User: How can a small helical protein grip a surface where greasy methionines and aromatic rings lie among charged side chains and exposed loop backbone? The target is the bacterial bacilliredoxin SAOUHSC_01610, and the binder is a 92-residue minibinder.

Target: MDMNFDLYMNGVVEQARNEIESAGYEQLTTAEDVDKVLKQDGTTLVMINSVCGCAGGIARPAASHALHYDVLPDRLVTVFAGQDKEATQRAREYFEGYAPSSPSFALVKDGKITEMIERHQIEGHDVMNVINQLQTLFNKYCEER

Starting binder: GLEELRRQFRSFFEQAEDKYARRQGNPLIAAAARRAVRLVETAEDPFEAFLEARRWLRRNAPDDADGQDFVIVLEVVYREERREYERRLRAQ

Co-folded model of the target and the binder:
């Protein structure tokens, strides 16, 4: 069997999806799915996934390890930038005041954006730094449990 | 052997060049893939084609999102094929 470029590209995407889904994030692939989740009362952490190196090396590991904590969002979801374009665009419409950024994290509370951790806060930082940023965000907005 | 790797890598990079040379493609990625095809044929170590394509894209298209994705694919392929090649050498 000859090497197949598209097969490798699809494999990279599926590995990134499986990694974040295995960490406990629900994959949102349509604009309708985004609305159903982000309009709910309570807190939702949205991980904006990507195939890029800092997503795989920093953001996804941090997304997983930050959950070893007592204060957590009510819901964990993800949209995949570049792959699930309608879902990603719809999620970004909730992130009023923020430019598009991937990888990134957005905390949405009661249907409104609170804060994001944007690409520039992820790229060039170690995983522990991003875990600390996430847990600080959890403490600030998710407080009970 | 090494000649089979050259044939496989040439095919891989030709597929990438063809995909990105189309009207809706990405001429910078197509150029990187074309450079890789040339290097697969001329370099003593055909794995150098992956490193050169990555280096060229990082220099010439560092902020291009498709280029960044292509570099990730290059790194995955390089790692997997290098590991398999070395495994086969030990089995000889």
């Amino acid at each position: 069997m000859d090497m197949n470029f598209d097969l490798y590209m699809n494999g990279v995407v599926e590995q990134a999806r499986n990694e974040i889904e295995s960490a406990g994030y629900e994959q949102l692939t349509t604009a309708e799915d985004v609305d159903k989740v982000l309009k709910q009362d309570g807190t939702t952490l949205v991980m904006i996934n990507s195939v890029c190196g800092c997503a795989g090396g920093i953001a996804r590991p941090a997304a997983s390890h930050a959950l070893h904590y007592d204060v957590l969002p009510d819901r964990l979801v993800t949209v995949f930038a570049g792959q699930d374009k309608e879902a990603t665009q719809r999620a970004r419409e909730y992130f009023e005041g923020y430019a598009p950024s991937s990888p990134s994290f957005a905390l949405v509370k009661d249907g409104k954006i609170t804060e994001m951790i944007e690409r520039h806060q992820i790229e060039g930082h170690d995983v522990m730094n991003v875990i600390n940023q996430l847990q600080t965000l959890f403490n600030k907005y998710c407080e009970e449990r | 052997g090494l000649e089979e790797l050259r044939r496989q890598f040439r095919s891989f990079f030709e597929q990438a060049e063809d995909k990105y040379a189309r009207r809706q493609g990405n001429p910078l990625i197509a150029a990187a893939a074309r450079r890789a095809v040339r290097l697969v044929e001329t370099a003593e170590d055909p794995f150098e084609a992956f490193l050169e394509a990555r280096r060229w894209l990082r220099r010439n298209a560092p902020d291009d999102a498709d280029g960044q994705d292509f570099v990730i694919v290059l790194e995955v392929v390089y790692r997997e094929e290098r590991r398999e090649y070395e495994r086969r050498l030990r089995a000889q």

Expert: In general, it has to cover nonpolar surface while offering partners to the polar groups it removes from water. Every structure and binding effect described here is computed by a predictive model rather than measured.

User: Would the binder with Lys19→Tyr + Glu81→Gln bind less well than the starting one?

Expert: No, it is predicted to bind far better. The starting binder has no reliable placement on the target. Now Tyr19, in binder helix 1, rests against target Phe5 and Met9, while Gln81, in helix 4, meets target Met3. Uncharged side chains plausibly suit these greasy partners, though neither change can be credited alone. This becomes the working design.

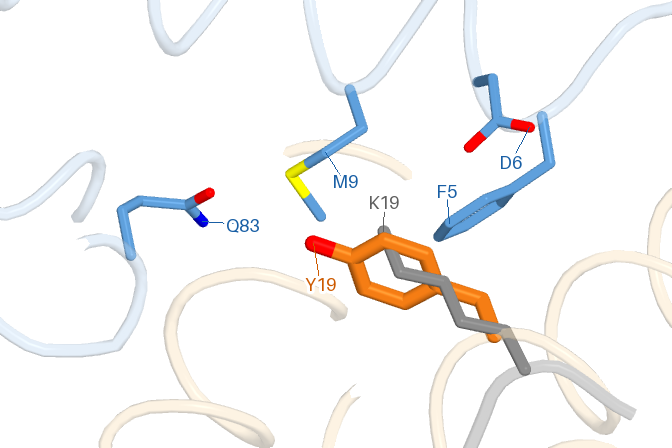
Lys19→Tyr with the old binder laid onto the new pose, showing the old side chain in gray, the new in orange, and target Phe5, Asp6, Met9 and Gln83 in blue. Only one of the repeated predictions is pictured each time, with dashes for its possible hydrogen bonds; a bond that most other predictions lack is treated as absent in the text.

User: Does Phe70→Tyr improve complementarity at the interface?

Expert: No, predicted binding is about the same. Either ring at this helix 4 position lies against target Phe5, so the hydroxyl seems tolerated, although some contacts elsewhere lapse. Phe70 stays.

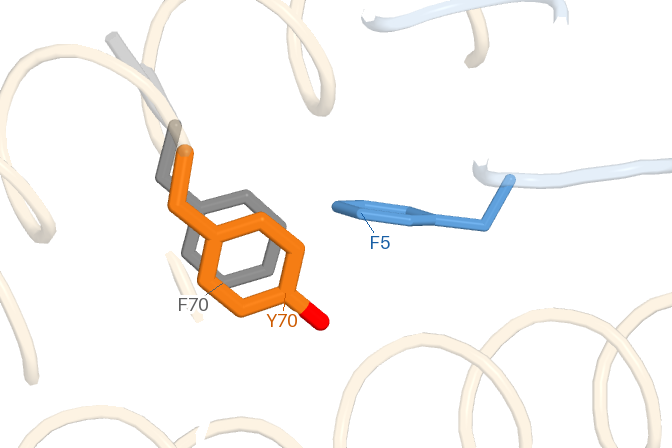
Phe70→Tyr beside target Phe5.

User: Does Asp66→Tyr weaken or strengthen binding?

Expert: It weakens it in the model. Asp66, in helix 4, forms a salt bridge with target Lys85, whereas tyrosine finds no lasting partner. Binder Ala65 also leaves target Ala81. Losing the charge pair is the likely cost, and Asp66 is kept.

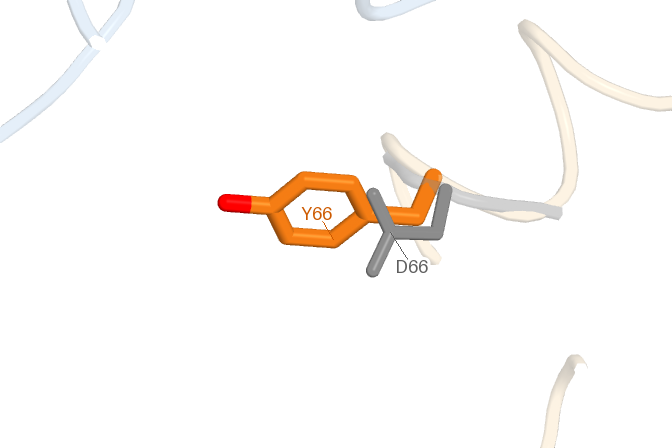
Asp66→Tyr with the old binder laid onto the new pose and no target residue near enough to draw.

User: Is binding impaired by Phe12→Val + Ile72→Gln?

Expert: Not at all; it is predicted to improve. In helix 1, Val12 touches target Met3 and Phe5, as phenylalanine does. In helix 4, Gln72 keeps isoleucine's contacts with target Val51 and Cys52, gives up target Val12, and hydrogen-bonds to the backbone of target Gly53. Binder Gln68 also gains a bond to target Ser102. An amide may suit that exposed backbone, but this design cannot separate the changes. Both carry forward.

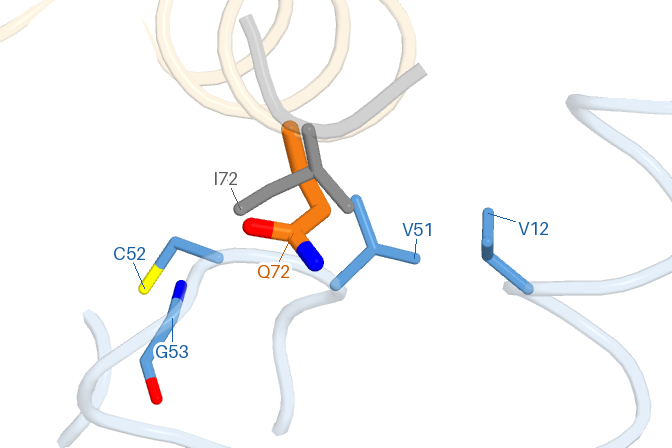
Ile72→Gln with target Val12, Val51, Cys52 and Gly53.

User: Would Gln8→Ser + Ala16→Leu bind less well than the working design?

Expert: Yes, far less well by prediction, with no dependable pose remaining. In the working design, these helix 1 residues meet the target closely: Gln8 bonds to the backbone of target Met3, and Ala16 sits against target Phe5. Serine may be too short, leucine too bulky, or both. Neither is kept.

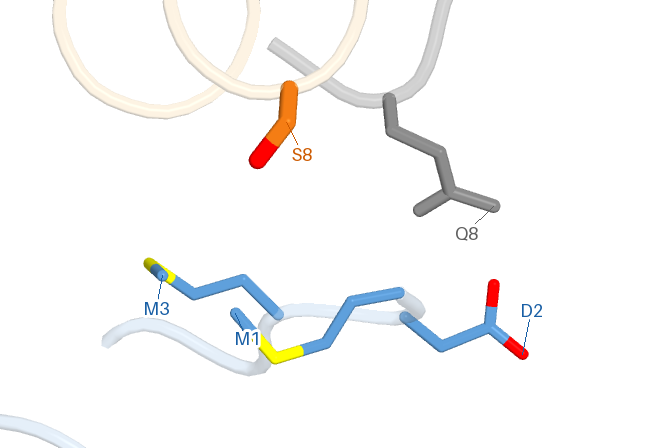
Gln8→Ser with target Met1, Asp2 and Met3.

User: Does Val77→Ala improve the fit to the target?

Expert: No, computed binding is essentially unchanged. Alanine still reaches target Tyr8 from helix 4, suggesting that valine's extra methyl groups add little. The working design keeps Val77.

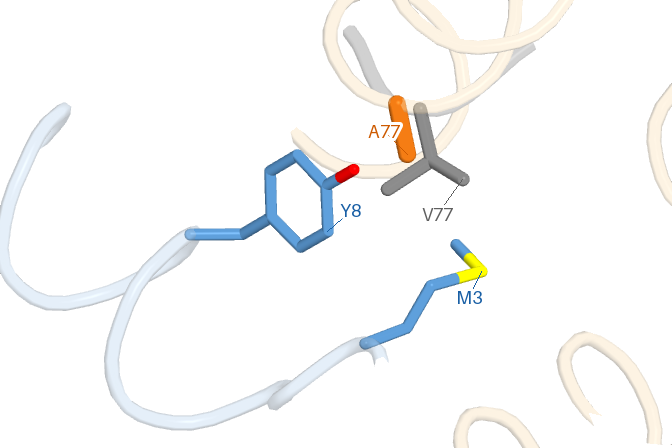
Val77→Ala with target Met3 and Tyr8.

User: Does Val76→Ala weaken or strengthen binding?

Expert: It weakens predicted binding. Val76, in helix 4, only grazes target Tyr8 and Val12, and alanine grazes just the latter. Such faint contacts hardly explain the result, though binder Val12 also loses target Met3, hinting at a shift in seating. Val76 stays.

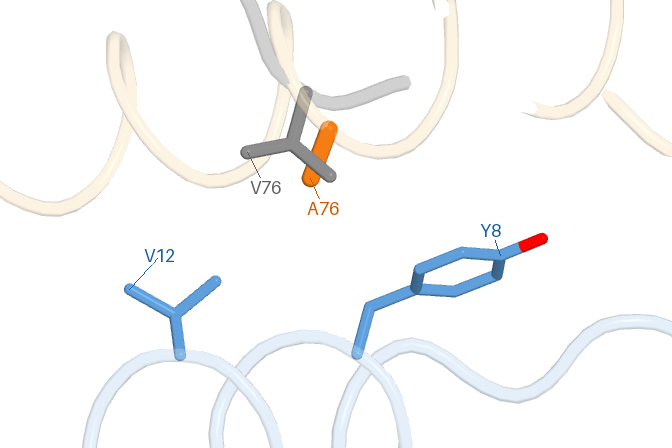
Val76→Ala with target Tyr8 and Val12.

User: Is binding impaired by Ala16→Met?

Expert: Yes, the model finds it impaired. Methionine still touches target Phe5, but binder Tyr20 and Phe70 lose that ring, despite new contacts elsewhere. A larger side chain probably crowds its neighbours, which would also fit the design containing Leu16. Ala16 is retained.

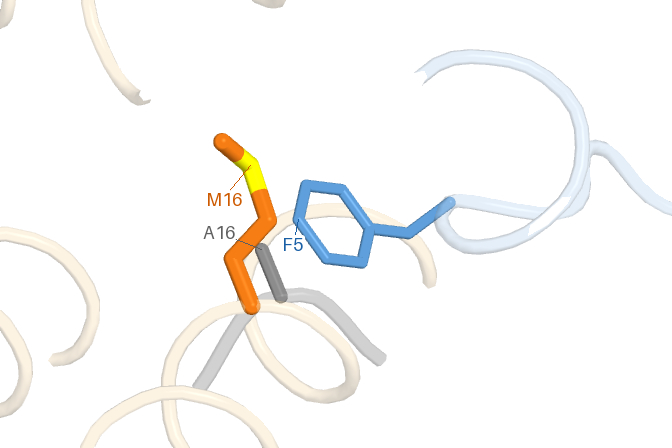
Ala16→Met beside target Phe5.

User: Would the Asp69→Ala variant bind less well?

Expert: No, it is expected to bind about as well. Asp69, in helix 4, touches target Val51 and hydrogen-bonds to target Gln83. Alanine loses the bond but keeps Val51 and adds target Met9. Hydrogen bonds give way to packing elsewhere too, and the exchanges may balance. Asp69 stays.

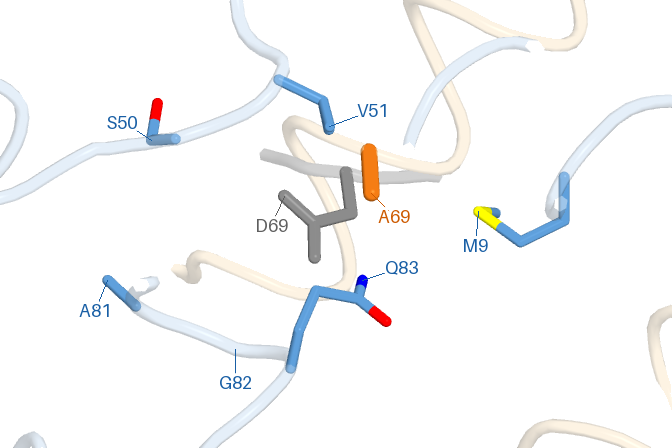
Asp69→Ala with target residues including Met9, Val51 and Gln83.

User: Does Val12→Ser in the binder improve complementarity?

Expert: No, modelled binding becomes much worse. Serine keeps target Met3 but loses target Phe5. Binder Gln15 also loses its bond to the Met3 backbone, and binder Gln24 its bond to target Lys85. A small polar group seems a poor cover for this greasy patch, and the change is dropped.

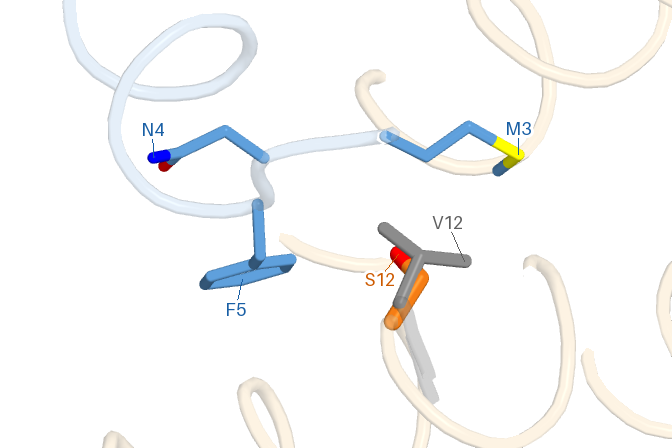
Val12→Ser with target Met3, Asn4 and Phe5.

User: Does Phe70→Arg weaken or strengthen binding?

Expert: It greatly weakens predicted binding, and the binder can no longer be placed with confidence. Phe70 lies against target Phe5, as does the tolerated tyrosine, so the trouble is probably exchanging a ring for a flexible, charged chain. Phe70 remains.

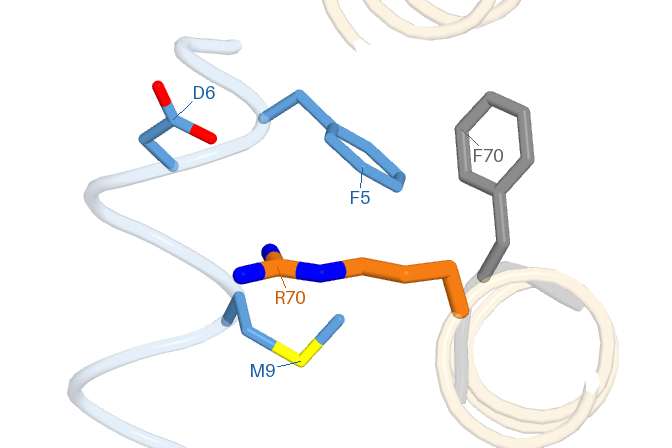
Phe70→Arg with target Phe5, Asp6 and Met9.

User: Is binding impaired by Gln68→His?

Expert: No, it is enhanced in the prediction. Gln68, in helix 4, hydrogen-bonds to target Ser102 and Arg119. Histidine gives up Ser102 but both bonds to Arg119 and lies against it, perhaps because a flat ring suits arginine's flat end. Among other shifts, binder Val73 and Val76 gain target Tyr8, while binder Asp69 loses target Gln83. His68 joins the working design.

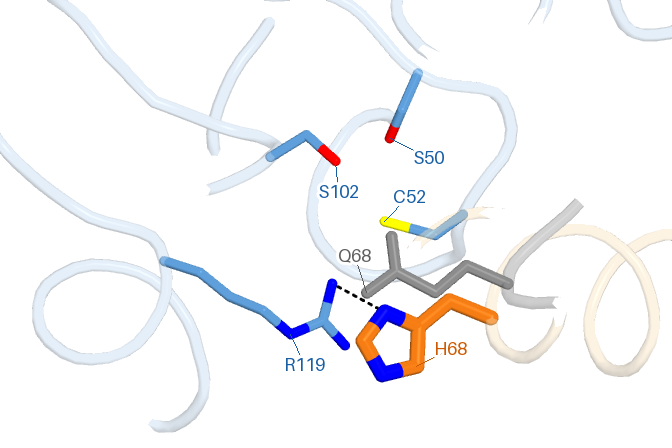
Gln68→His with target Ser50, Cys52, Ser102 and Arg119.

User: Would the binder with Val12→Phe bind less well?

Expert: No, it is predicted to bind better. Valine now touches only target Met3, whereas phenylalanine spans target Met3, Phe5 and Tyr8. That reach apparently outweighs the packing lost by binder Val73 and Val76. It also suggests that Gln72 drove the earlier paired gain, although the surroundings have since changed. Phe12 is carried forward.

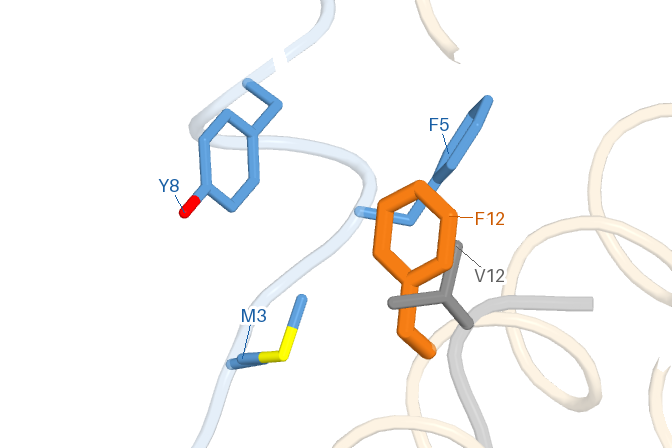
Val12→Phe with target Met3, Phe5 and Tyr8.

User: Does Gln8→Glu improve complementarity?

Expert: No, computed binding holds roughly steady. Glutamate loses the hydrogen bond to target Asp2 and puts a like charge near it, yet keeps the bond to the target Met3 backbone and adds contact with target Met1. Holding Met3 may be what matters most here. Gln8 stays.

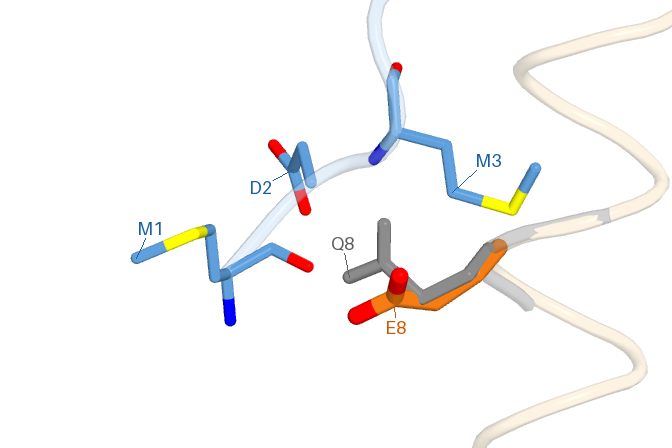
Gln8→Glu with target Met1, Asp2 and Met3.

User: Does Phe12→Ile + Glu80→Ile weaken or strengthen binding?

Expert: It weakens it, according to the model. Ile12 keeps phenylalanine's partners and adds target Asn4, while position 80, in helix 4, touches target Tyr8 either way. The contacts don't explain the decline, and neither change can be blamed alone. Both are dropped.

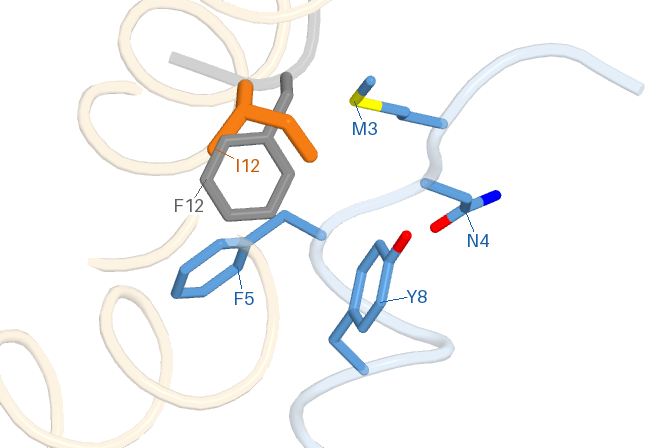
Phe12→Ile with target Met3, Asn4, Phe5 and Tyr8.

User: Is binding impaired by Asp69→Tyr?

Expert: Yes, the predicted impairment is severe. In this working design, Asp69 touches target Val51 and hydrogen-bonds to the backbone of target Cys52. Tyrosine adds target Met9 but loses that bond, while binder His68 and Gln72 lose packing against target Arg119 and Gly53, respectively. The ring may unsettle the fit along this loop. Asp69 is kept.

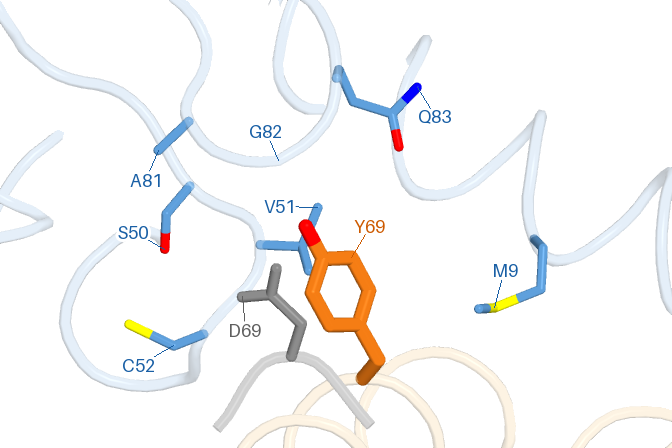
Asp69→Tyr with target residues including Met9, Val51 and Cys52.

User: Would the Gln8→Phe variant bind less well?

Expert: Yes, it is expected to bind far less well. Phenylalanine gives up glutamine's bonds to target Asp2 and the Met3 backbone and meets target Asn4 instead. Binder Phe9 and Phe12 also lose Met3. Unlike glutamine or glutamate, the ring cannot make that backbone bond, which may let the target's N-terminus rearrange. Gln8 remains.

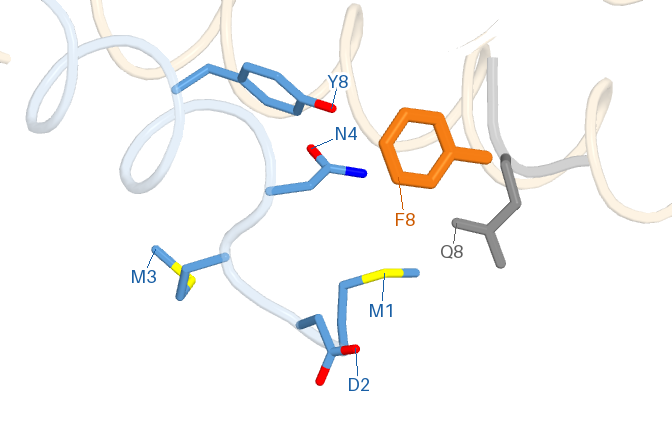
Gln8→Phe with target Met1, Asp2, Met3, Asn4 and Tyr8.

User: Does Val73→Glu improve the fit?

Expert: No, predicted binding worsens sharply, leaving no trustworthy pose. Val73, in helix 4, sits against target Met9, where a carboxylate would probably be stripped of water without gaining a partner. Val73 stays.

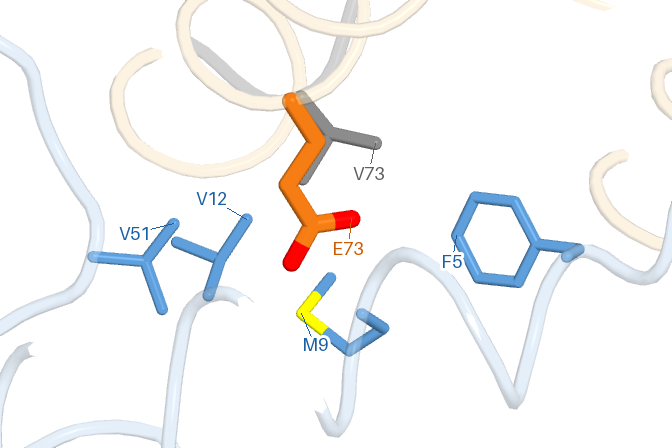
Val73→Glu laid onto the earlier design's pose, with target Phe5, Met9, Val12 and Val51.

User: In the current working design, does Asp69→Ala weaken or strengthen binding?

Expert: It greatly weakens modelled binding, though the same change is neutral in the earlier setting. Alanine touches target Met9 and Val51 and makes a backbone-to-backbone bond with Val51, but the bond to target Cys52 is gone. Binder Gln8 also loses target Asp2, and binder Phe12 loses target Tyr8. Aspartate seems to matter more now that its partner is Cys52 rather than Gln83, consistent with the tyrosine result. It stays.

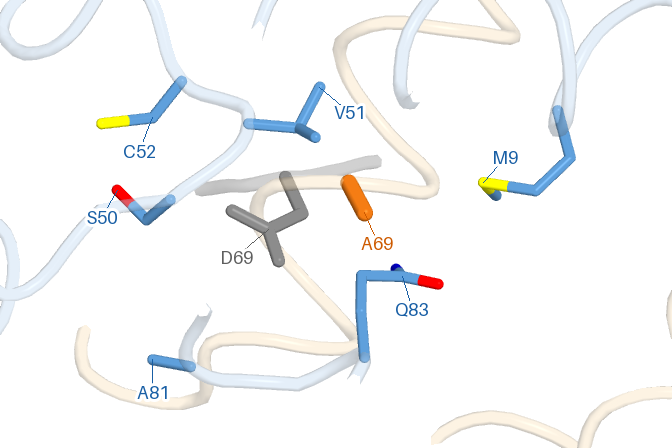
Asp69→Ala with target residues including Met9, Val51 and Cys52.

User: Which design is best overall, and what does this target want from a binder?

Expert: The best carries Lys19→Tyr + Gln68→His + Ile72→Gln + Glu81→Gln, with Phe12 restored. It has a confidently modelled interface and is predicted to bind far better than the start.

Final binder: GLEELRRQFRSFFEQAEDYYARRQGNPLIAAAARRAVRLVETAEDPFEAFLEARRWLRRNAPDDADGHDFVQVLEVVYREQRREYERRLRAQ

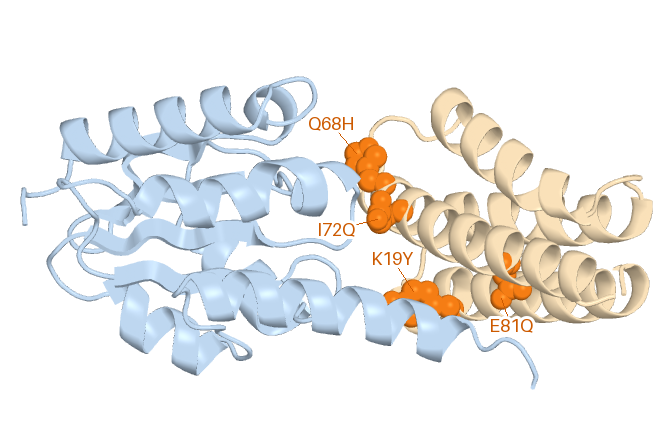
The final complex, with the target pale blue, the binder pale orange, and side chains that differ from the start as orange spheres.

The predictions favor a largely nonpolar face, built from binder helices 1 and 4, over target Met3, Phe5, Tyr8 and Met9. That means aromatic rings at binder positions 12, 19 and 70, a small residue at 16, and valines at 73 and 76, while 77 tolerates alanine. Binder Gln81 borders this patch, touching Met3 and bonding to Tyr8.

Around that face, they favor polar side chains with the reach to find a partner: glutamine or glutamate at binder position 8 for the target Met3 backbone, histidine at 68 for target Arg119, aspartate at 69 for the target Cys52 backbone, and probably glutamine at 72 against target Val51 through Gly53.

They disfavor charge at binder positions 70 and 73, serine at 12, bulk at 16, and aromatic rings at 8, 66 and 69. They also caution against assuming that a tolerated change, such as alanine at 69, stays harmless once other positions change.